Student: What surface of the target does this antibody cover?

Tutor: A largely helical face of an HPt domain-containing protein from Spirosoma, where acidic side chains lie among hydrophobic ones. Structures and outcomes here are computed, with binding judged from modelled complexes rather than measured.

Student: Here are the starting sequences.

Target: MTNVARELRVTGAGGGDPTERYQLLDIQFLTELYGDDKEYAACMLETFVDSVLPEFAVIHEQIQAQRWADVHPAIHKLRPTVLMVGLTHLEASLILLESLLFKQDQADRINAIWQDFYTTLQSQHPLLEAEWQRYLTTPNL

Antibody Fv: VH: DVQLQESGPGLVKPSQSLSLTCSVTGYSITSAGRYNWIRQFPGNKLEWMGYIDFDGDTEYNPSLKNRVSITRDTSKNQFFLKLNSVTAEDTARYYCTRRRFFHEYWGQGTLVTVSA VL: DIVMTQSQKFMSTSVGDRVSITCKASQNVHWFAAWYQQKPGQSPKLLIYSMSYRYTGVPDRFTGSGSGTDFTLTINNMKSEDLADYFCQQNLQLPLTFGAGTKLELK

The two are predicted to dock like this:
């Protein structure tokens, strides 16, 4: 049992049935990316929570201020980070936003797509936490 | 179980350096997490001083950057606070903490008094 | 630095009451806010993270709410063991900063 798995079991987050479906996480992608190295996967999740999520808050402020020249490179830089934590579904929204930022007169669409993406990140936080804890404590098949 | 325990001198003279140790049990400090020092002044105000992460990288409160350093000894599973050029205003209870994912652990804290 | 302001230093209450403790941030901290409880002689304990999510083991009478710059910790059905100091904290950006605290006292 890894140190991460031991700590999570103490807090009541236990390993689940390995055959039970995940609602948010792309487990196949995570398994291909990290293999059995659950400690490295945990480091990536902590980096995402501690460093990447606050950068999305910066992007939110840039979008509200319509600073499109700052927004595009920020989204481009951060887009792959959602893959690294298994949120492959959310990358599509960021890809669409990047494409719209090249076009003129797209502010309303950019705001709508971004607001949906950003609200989703906030609302899915408890499920993301639970599914990550389950992934880190459940051996790969 | 994960536990953190602060240790070090409880009395330090002005202009000297304050040195504290955080001993971590039940978990390796080279595993994921950020290992912080936070102090609490008389009157209850809390101040984050800085952290060292699992990679050994540090971040400090800018108000203290000139005086503070945080280091570790991974073979002893300990991390350390050094605060230089202390004054009476540095009198506080010093806590070591560890944040990992959505879990957080605090030591009991150790009182350090800076007095002539 | 982001300043976290708790305007009430003391609040008087009774067992069974609904108590609301407020905190204001000097700039938008989105959902990157937390609440801590500190009982006499103890270290602070995390109660609420990410604005509204209870930390493991925290009773459901504690709820967090708010948005942007204004945050509230609510205790429903106040109990004697809830007499403590309460601190808000932001973790959007470094340095991490705390409110000055609100002490909850019996009337």

Numbering is sequential along each chain, and residues without VH or VL are the target's. In the first trial, VH F102 in CDR-H3 rests against V49, H125 and E129, while VL T56 grazes T11. Does VH F102K + VL T56H hold the target more tightly?

Tutor: Seemingly not; its predicted grip loosens greatly, and no reliable pose emerges. Lysine may replace the buried ring poorly, though the mutations cannot be judged separately.

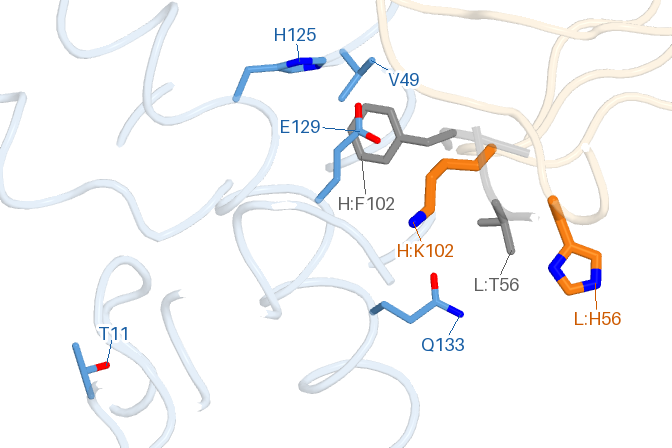
VH F102K + VL T56H near T11, V49, H125 and E129, with old side chains gray, new ones orange and target residues blue. The close-ups each come from a single predicted structure, whose polar contacts are dashed; the description keeps to bonds found in a majority of the models.

Student: VL F32 in CDR-L1 covers L53 and P54, and VL L92 in CDR-L3 also meets P54. Would VL F32L + VL L92P hurt binding?

Tutor: Yes, it's predicted to hurt badly, leaving the placement uncertain. Leucine may cover this hydrophobic patch less fully, or proline may distort its loop.

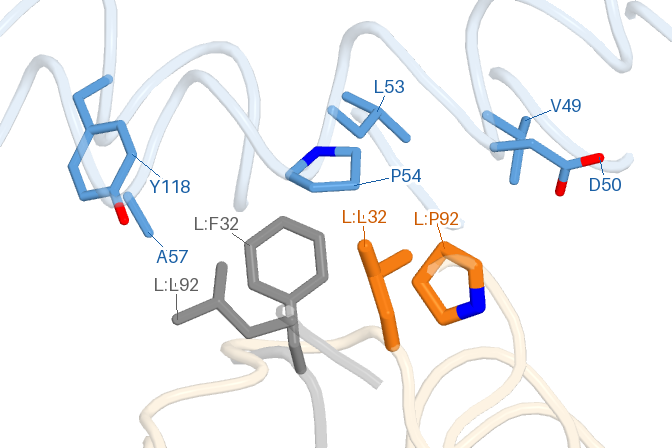
VL F32L + VL L92P beside L53, P54 and A57.

Student: VH R100 touches V4 and E46 and forms a salt bridge with E7. VH F101 contacts A42, L45, E46 and L136, with a backbone hydrogen bond to E46. Is VH R100Q + VH F101R an upgrade?

Tutor: No, a large predicted downgrade, without a trustworthy pose. A salt bridge and an aromatic contact are given up together, so the cause is unclear.

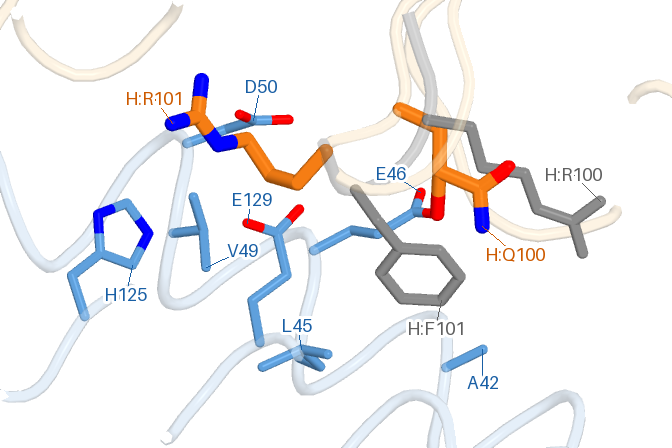
VH R100Q + VH F101R near A42, L45 and E46.

Student: VH S31 in CDR-H1 hydrogen-bonds to N3. Evaluate VH S31L + VH R100K, which also alters the arginine paired with E7.

Tutor: It probably underperforms the incumbent. The antibody shifts, VH L31 finds no lasting partner, and VH K100 touches only E46. VH R98 loses its bridge to E7, while VH F101 gains V49 but gives up A42 and its bond to E46. The lost polar links may explain the decline.

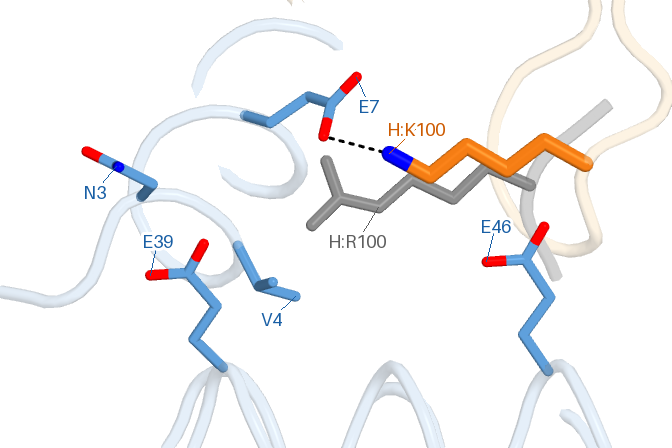
VH R100K with V4, E7 and E46.

Student: Take VH F101R alone, replacing the ring against A42, L45, E46 and L136. Does it hold on more tightly?

Tutor: Seemingly not; the modelled grip is far weaker, with no dependable pose. Within these particular loops, arginine apparently cannot make up for the ring's packing.

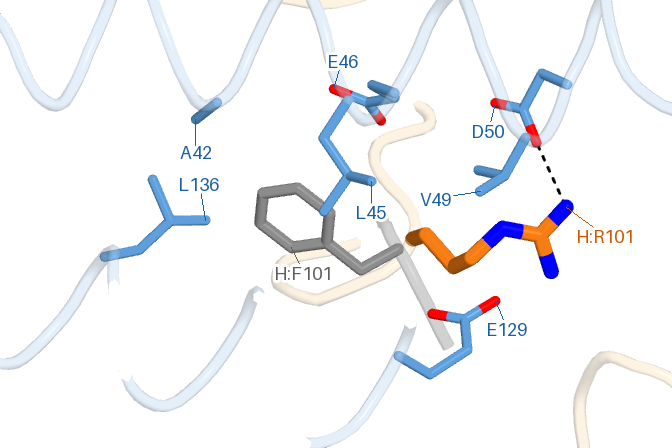
VH F101R among A42, L45, E46 and L136.

Student: VH H103 lies against T11, and VH R100 still pairs with E7. Would VH R100Q + VH H103F hurt?

Tutor: Yes, severely, by prediction. No convincing complex forms. Both mutations alter contacts with the target's N-terminal stretch, but neither can be singled out.

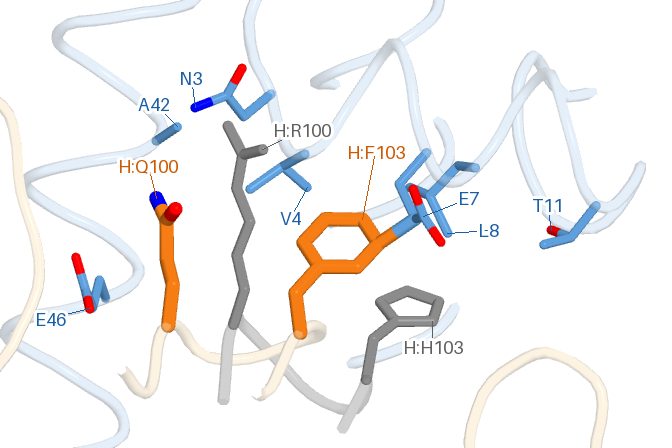
VH R100Q + VH H103F near V4, E7 and T11.

Student: VL H30 nestles among A57, H60, E61 and Y118, hydrogen-bonding to the last two. Is VL H30Y an upgrade?

Tutor: No, it is expected to be a steep downgrade, and the pose is unresolved. Histidine's compact ring can both donate and accept hydrogen bonds; the longer tyrosine probably cannot meet the same partners.

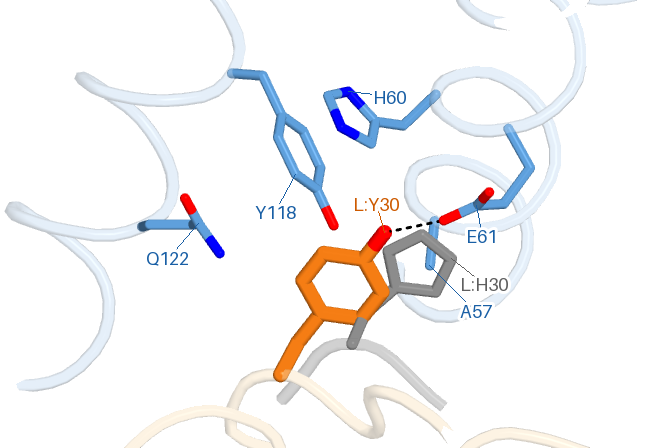
VL H30Y beside A57, H60, E61 and Y118.

Student: Framework residue VL Y49 hydrogen-bonds to E129. VL Y53 in CDR-L2 bonds to the Q122 backbone and leans on H125 and P126. How does VL Y49G + VL Y53W compare with the incumbent?

Tutor: It probably falls short. VL G49 makes no stable contact, and VL W53 lies against E129 in a shifted pose. VH R98 gains a bridge to E46, but VH R34 loses D50 and VH A32 loses E46. The tyrosine hydroxyls may help position the whole antibody.

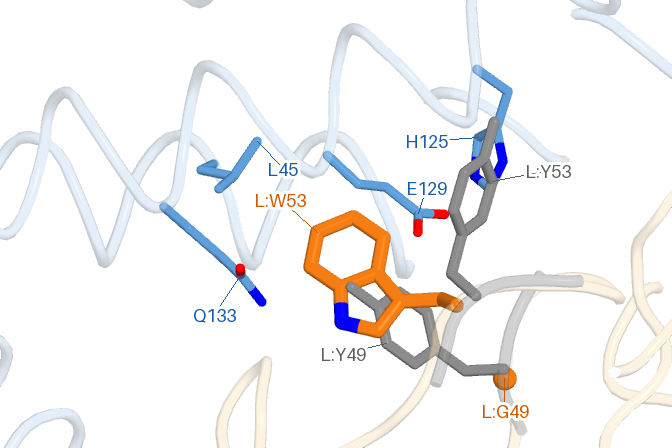
VL Y49G + VL Y53W near H125 and E129, with the old binder laid onto the new pose.

Student: VH R34 forms a salt bridge with D50, and VL Y53 sits by Q122, H125 and P126. Does VH R34Y + VL Y53R tighten the hold?

Tutor: Seemingly not; predicted binding falls sharply, and no clear pose remains. Tyrosine cannot supply the charge that suits D50, although the VL mutation could be responsible too.

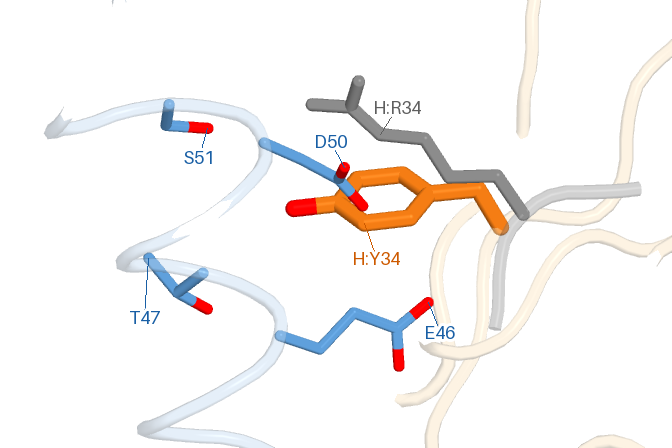
VH R34Y near E46, T47 and D50.

Student: VH G33 just brushes E46, and VH F101 retains its contacts with A42, L45, E46 and L136. Would VH G33A + VH F101R hurt?

Tutor: No, it should help, actually, and it becomes the incumbent. VH R101 keeps the backbone bond to E46, lies along L45, E46, V49 and W132, bridges to E129 and hydrogen-bonds to Q133. VH A32 gains A42, VH F54 gains E46 and VH R100 bonds to Q133, while both bridges to E7 disappear.

Since VH F101R alone fares badly, the alanine makes the difference. It still only brushes E46, so it may act by restricting the loop's shape, letting arginine lay its stem on hydrophobic surface and its charged tip by E129.

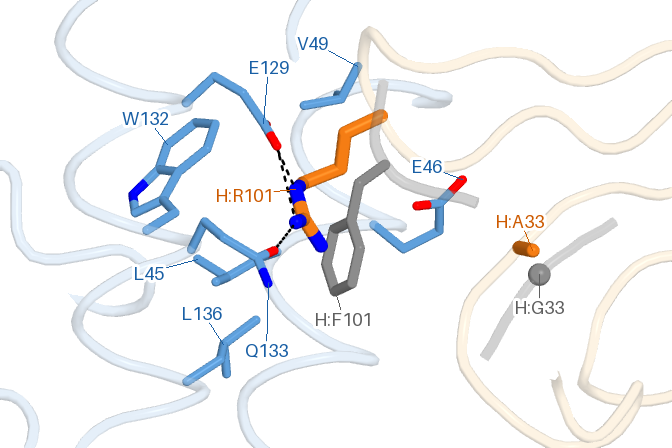
VH G33A + VH F101R with L45, E46, V49, E129, W132 and Q133.

Student: VH R100 now hydrogen-bonds to Q133. Is VH R100Q an upgrade here?

Tutor: Yes, a predicted upgrade, and it is carried forward. VH Q100 scarcely reaches E46, so contacts don't explain the gain. With the E7 bridge already gone, a second positive charge beside VH R101 may be dispensable.

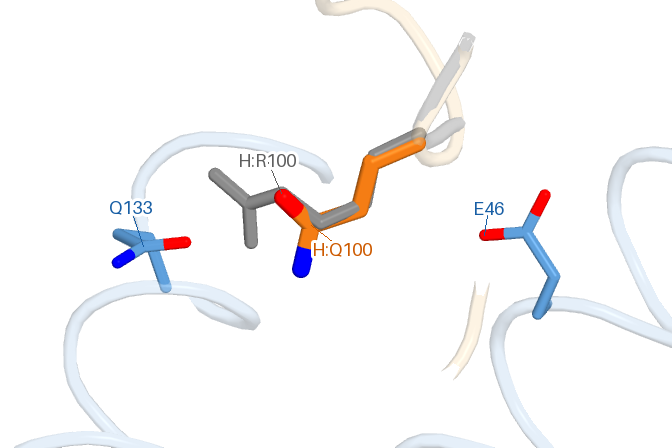
VH R100Q near E46 and Q133.

Student: In this incumbent, VH H103 touches E129 and hydrogen-bonds to it. Evaluate VH H103F.

Tutor: It probably underperforms by a wide margin, with no credible pose. Phenylalanine cannot make that bond, and perhaps nothing in this version of the loop compensates.

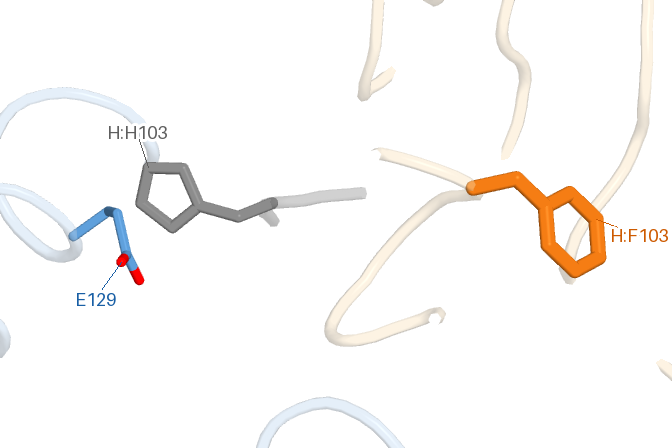
VH H103F beside E129, with the variant laid onto the earlier design's pose.

Student: VH E104 has no consistent target contact, and VH H103 still bonds to E129. Does VH H103F + VH E104M hold on more tightly?

Tutor: Seemingly yes, in the model, making it the new incumbent. VH F103 rests on E129, while VH M104 has no regular partner. VH F102 gains W132, VL W31 gains L53 and VL F32 gains A57, though VH R101 stops packing against L45 and E46. Comparison with the previous trial shows that VH E104M matters. Removing a negative charge near an acidic surface, or reshaping the loop, could be why.

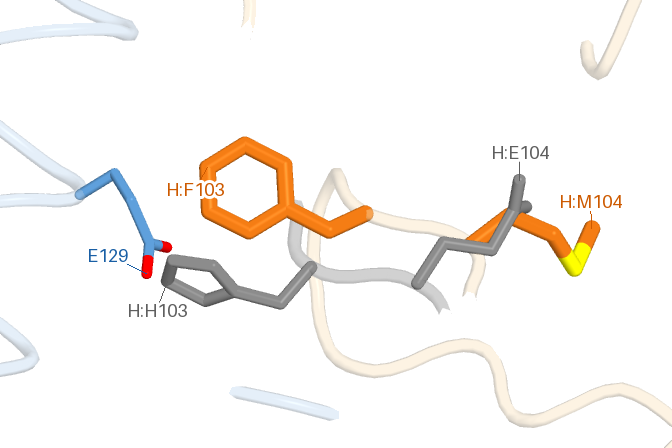
VH H103F + VH E104M near E129, with the old binder laid onto the new pose.

Student: VH A33 only grazes E46. Would VH A33S hurt?

Tutor: No, likely no real effect, so alanine stays. Serine grazes E46 too, suggesting that either small side chain serves.

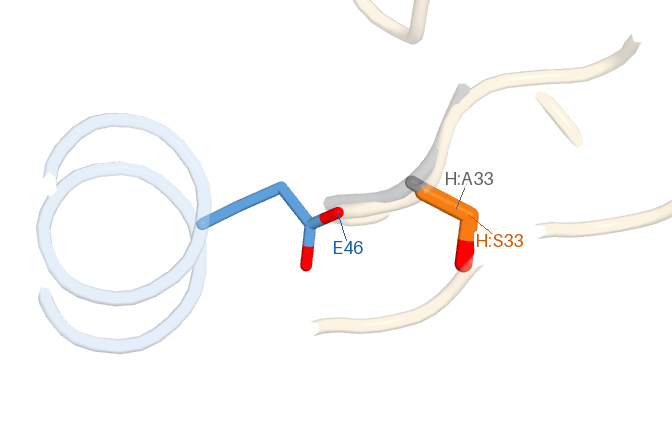
VH A33S beside E46.

Student: VH R99 now hardly touches E46, and VH F103 rests on E129. Is VH R99Y + VH F103R an upgrade?

Tutor: No, a large predicted downgrade. VH R103 bridges to E129, and VH Y99 skims E46 and D50. VH R101 regains L45 but loses W132 and Q133, and VH R34 loses its bridge to D50. The new charge pair apparently cannot repay those losses, whichever mutation causes them.

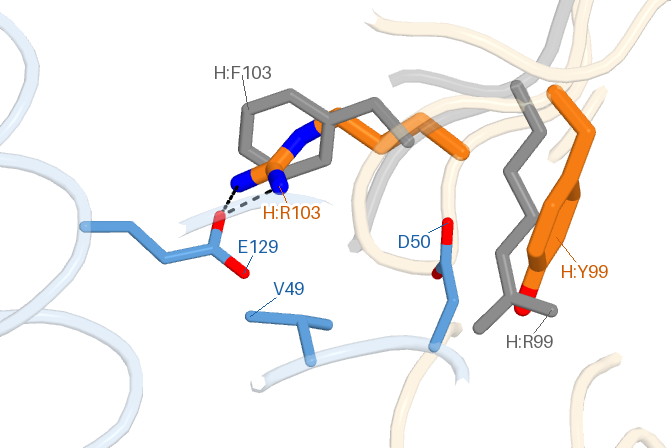
VH R99Y + VH F103R with V49, D50 and E129.

Student: Which design is best overall?

Tutor: The one carrying VH G33A + VH R100Q + VH F101R + VH H103F + VH E104M. It is predicted to bind far better than the start, with a confidently modelled interface.

Its sequence: VH: DVQLQESGPGLVKPSQSLSLTCSVTGYSITSAARYNWIRQFPGNKLEWMGYIDFDGDTEYNPSLKNRVSITRDTSKNQFFLKLNSVTAEDTARYYCTRRQRFFMYWGQGTLVTVSA VL: DIVMTQSQKFMSTSVGDRVSITCKASQNVHWFAAWYQQKPGQSPKLLIYSMSYRYTGVPDRFTGSGSGTDFTLTINNMKSEDLADYFCQQNLQLPLTFGAGTKLELK

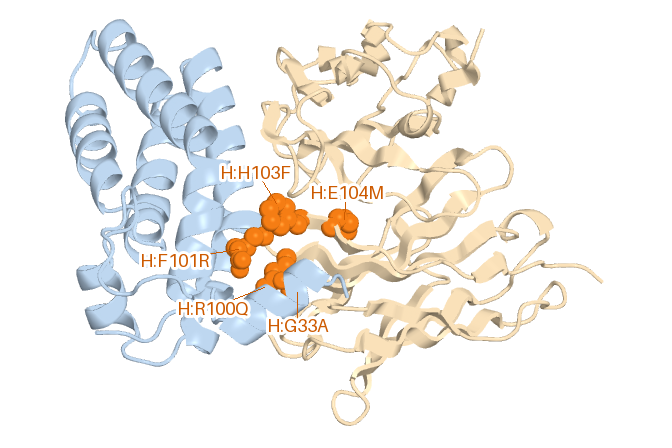
The whole final complex, target pale blue and binder pale orange, with side chains that differ from the start as orange spheres.

Student: So what does this target want from a binder?

Tutor: The predictions favor arginine at VH 34 for D50 and at VH 101 for E129 and Q133, the latter supported by alanine or serine at VH 33. They favor aromatic rings over the hydrophobic patches: VH F102 on V49, L53 and W132, VL W31 on L53 and Y118, and VL F32 on L53, P54 and A57. VL H30 supplies hydrogen bonds to E61 and Y118, and VL Y53 to the backbone of Q122 and S123.

Once VH R101 is settled, they prefer neutral glutamine at VH 100, and phenylalanine at VH 103 when methionine accompanies it at VH 104. Avoid tyrosine at VL 30, combinations that cost the D50 bridge, and adding positive charge simply because the surface is acidic. Judge each mutation with its neighbors, since the same side chain can be disfavored in one setting and favored in another.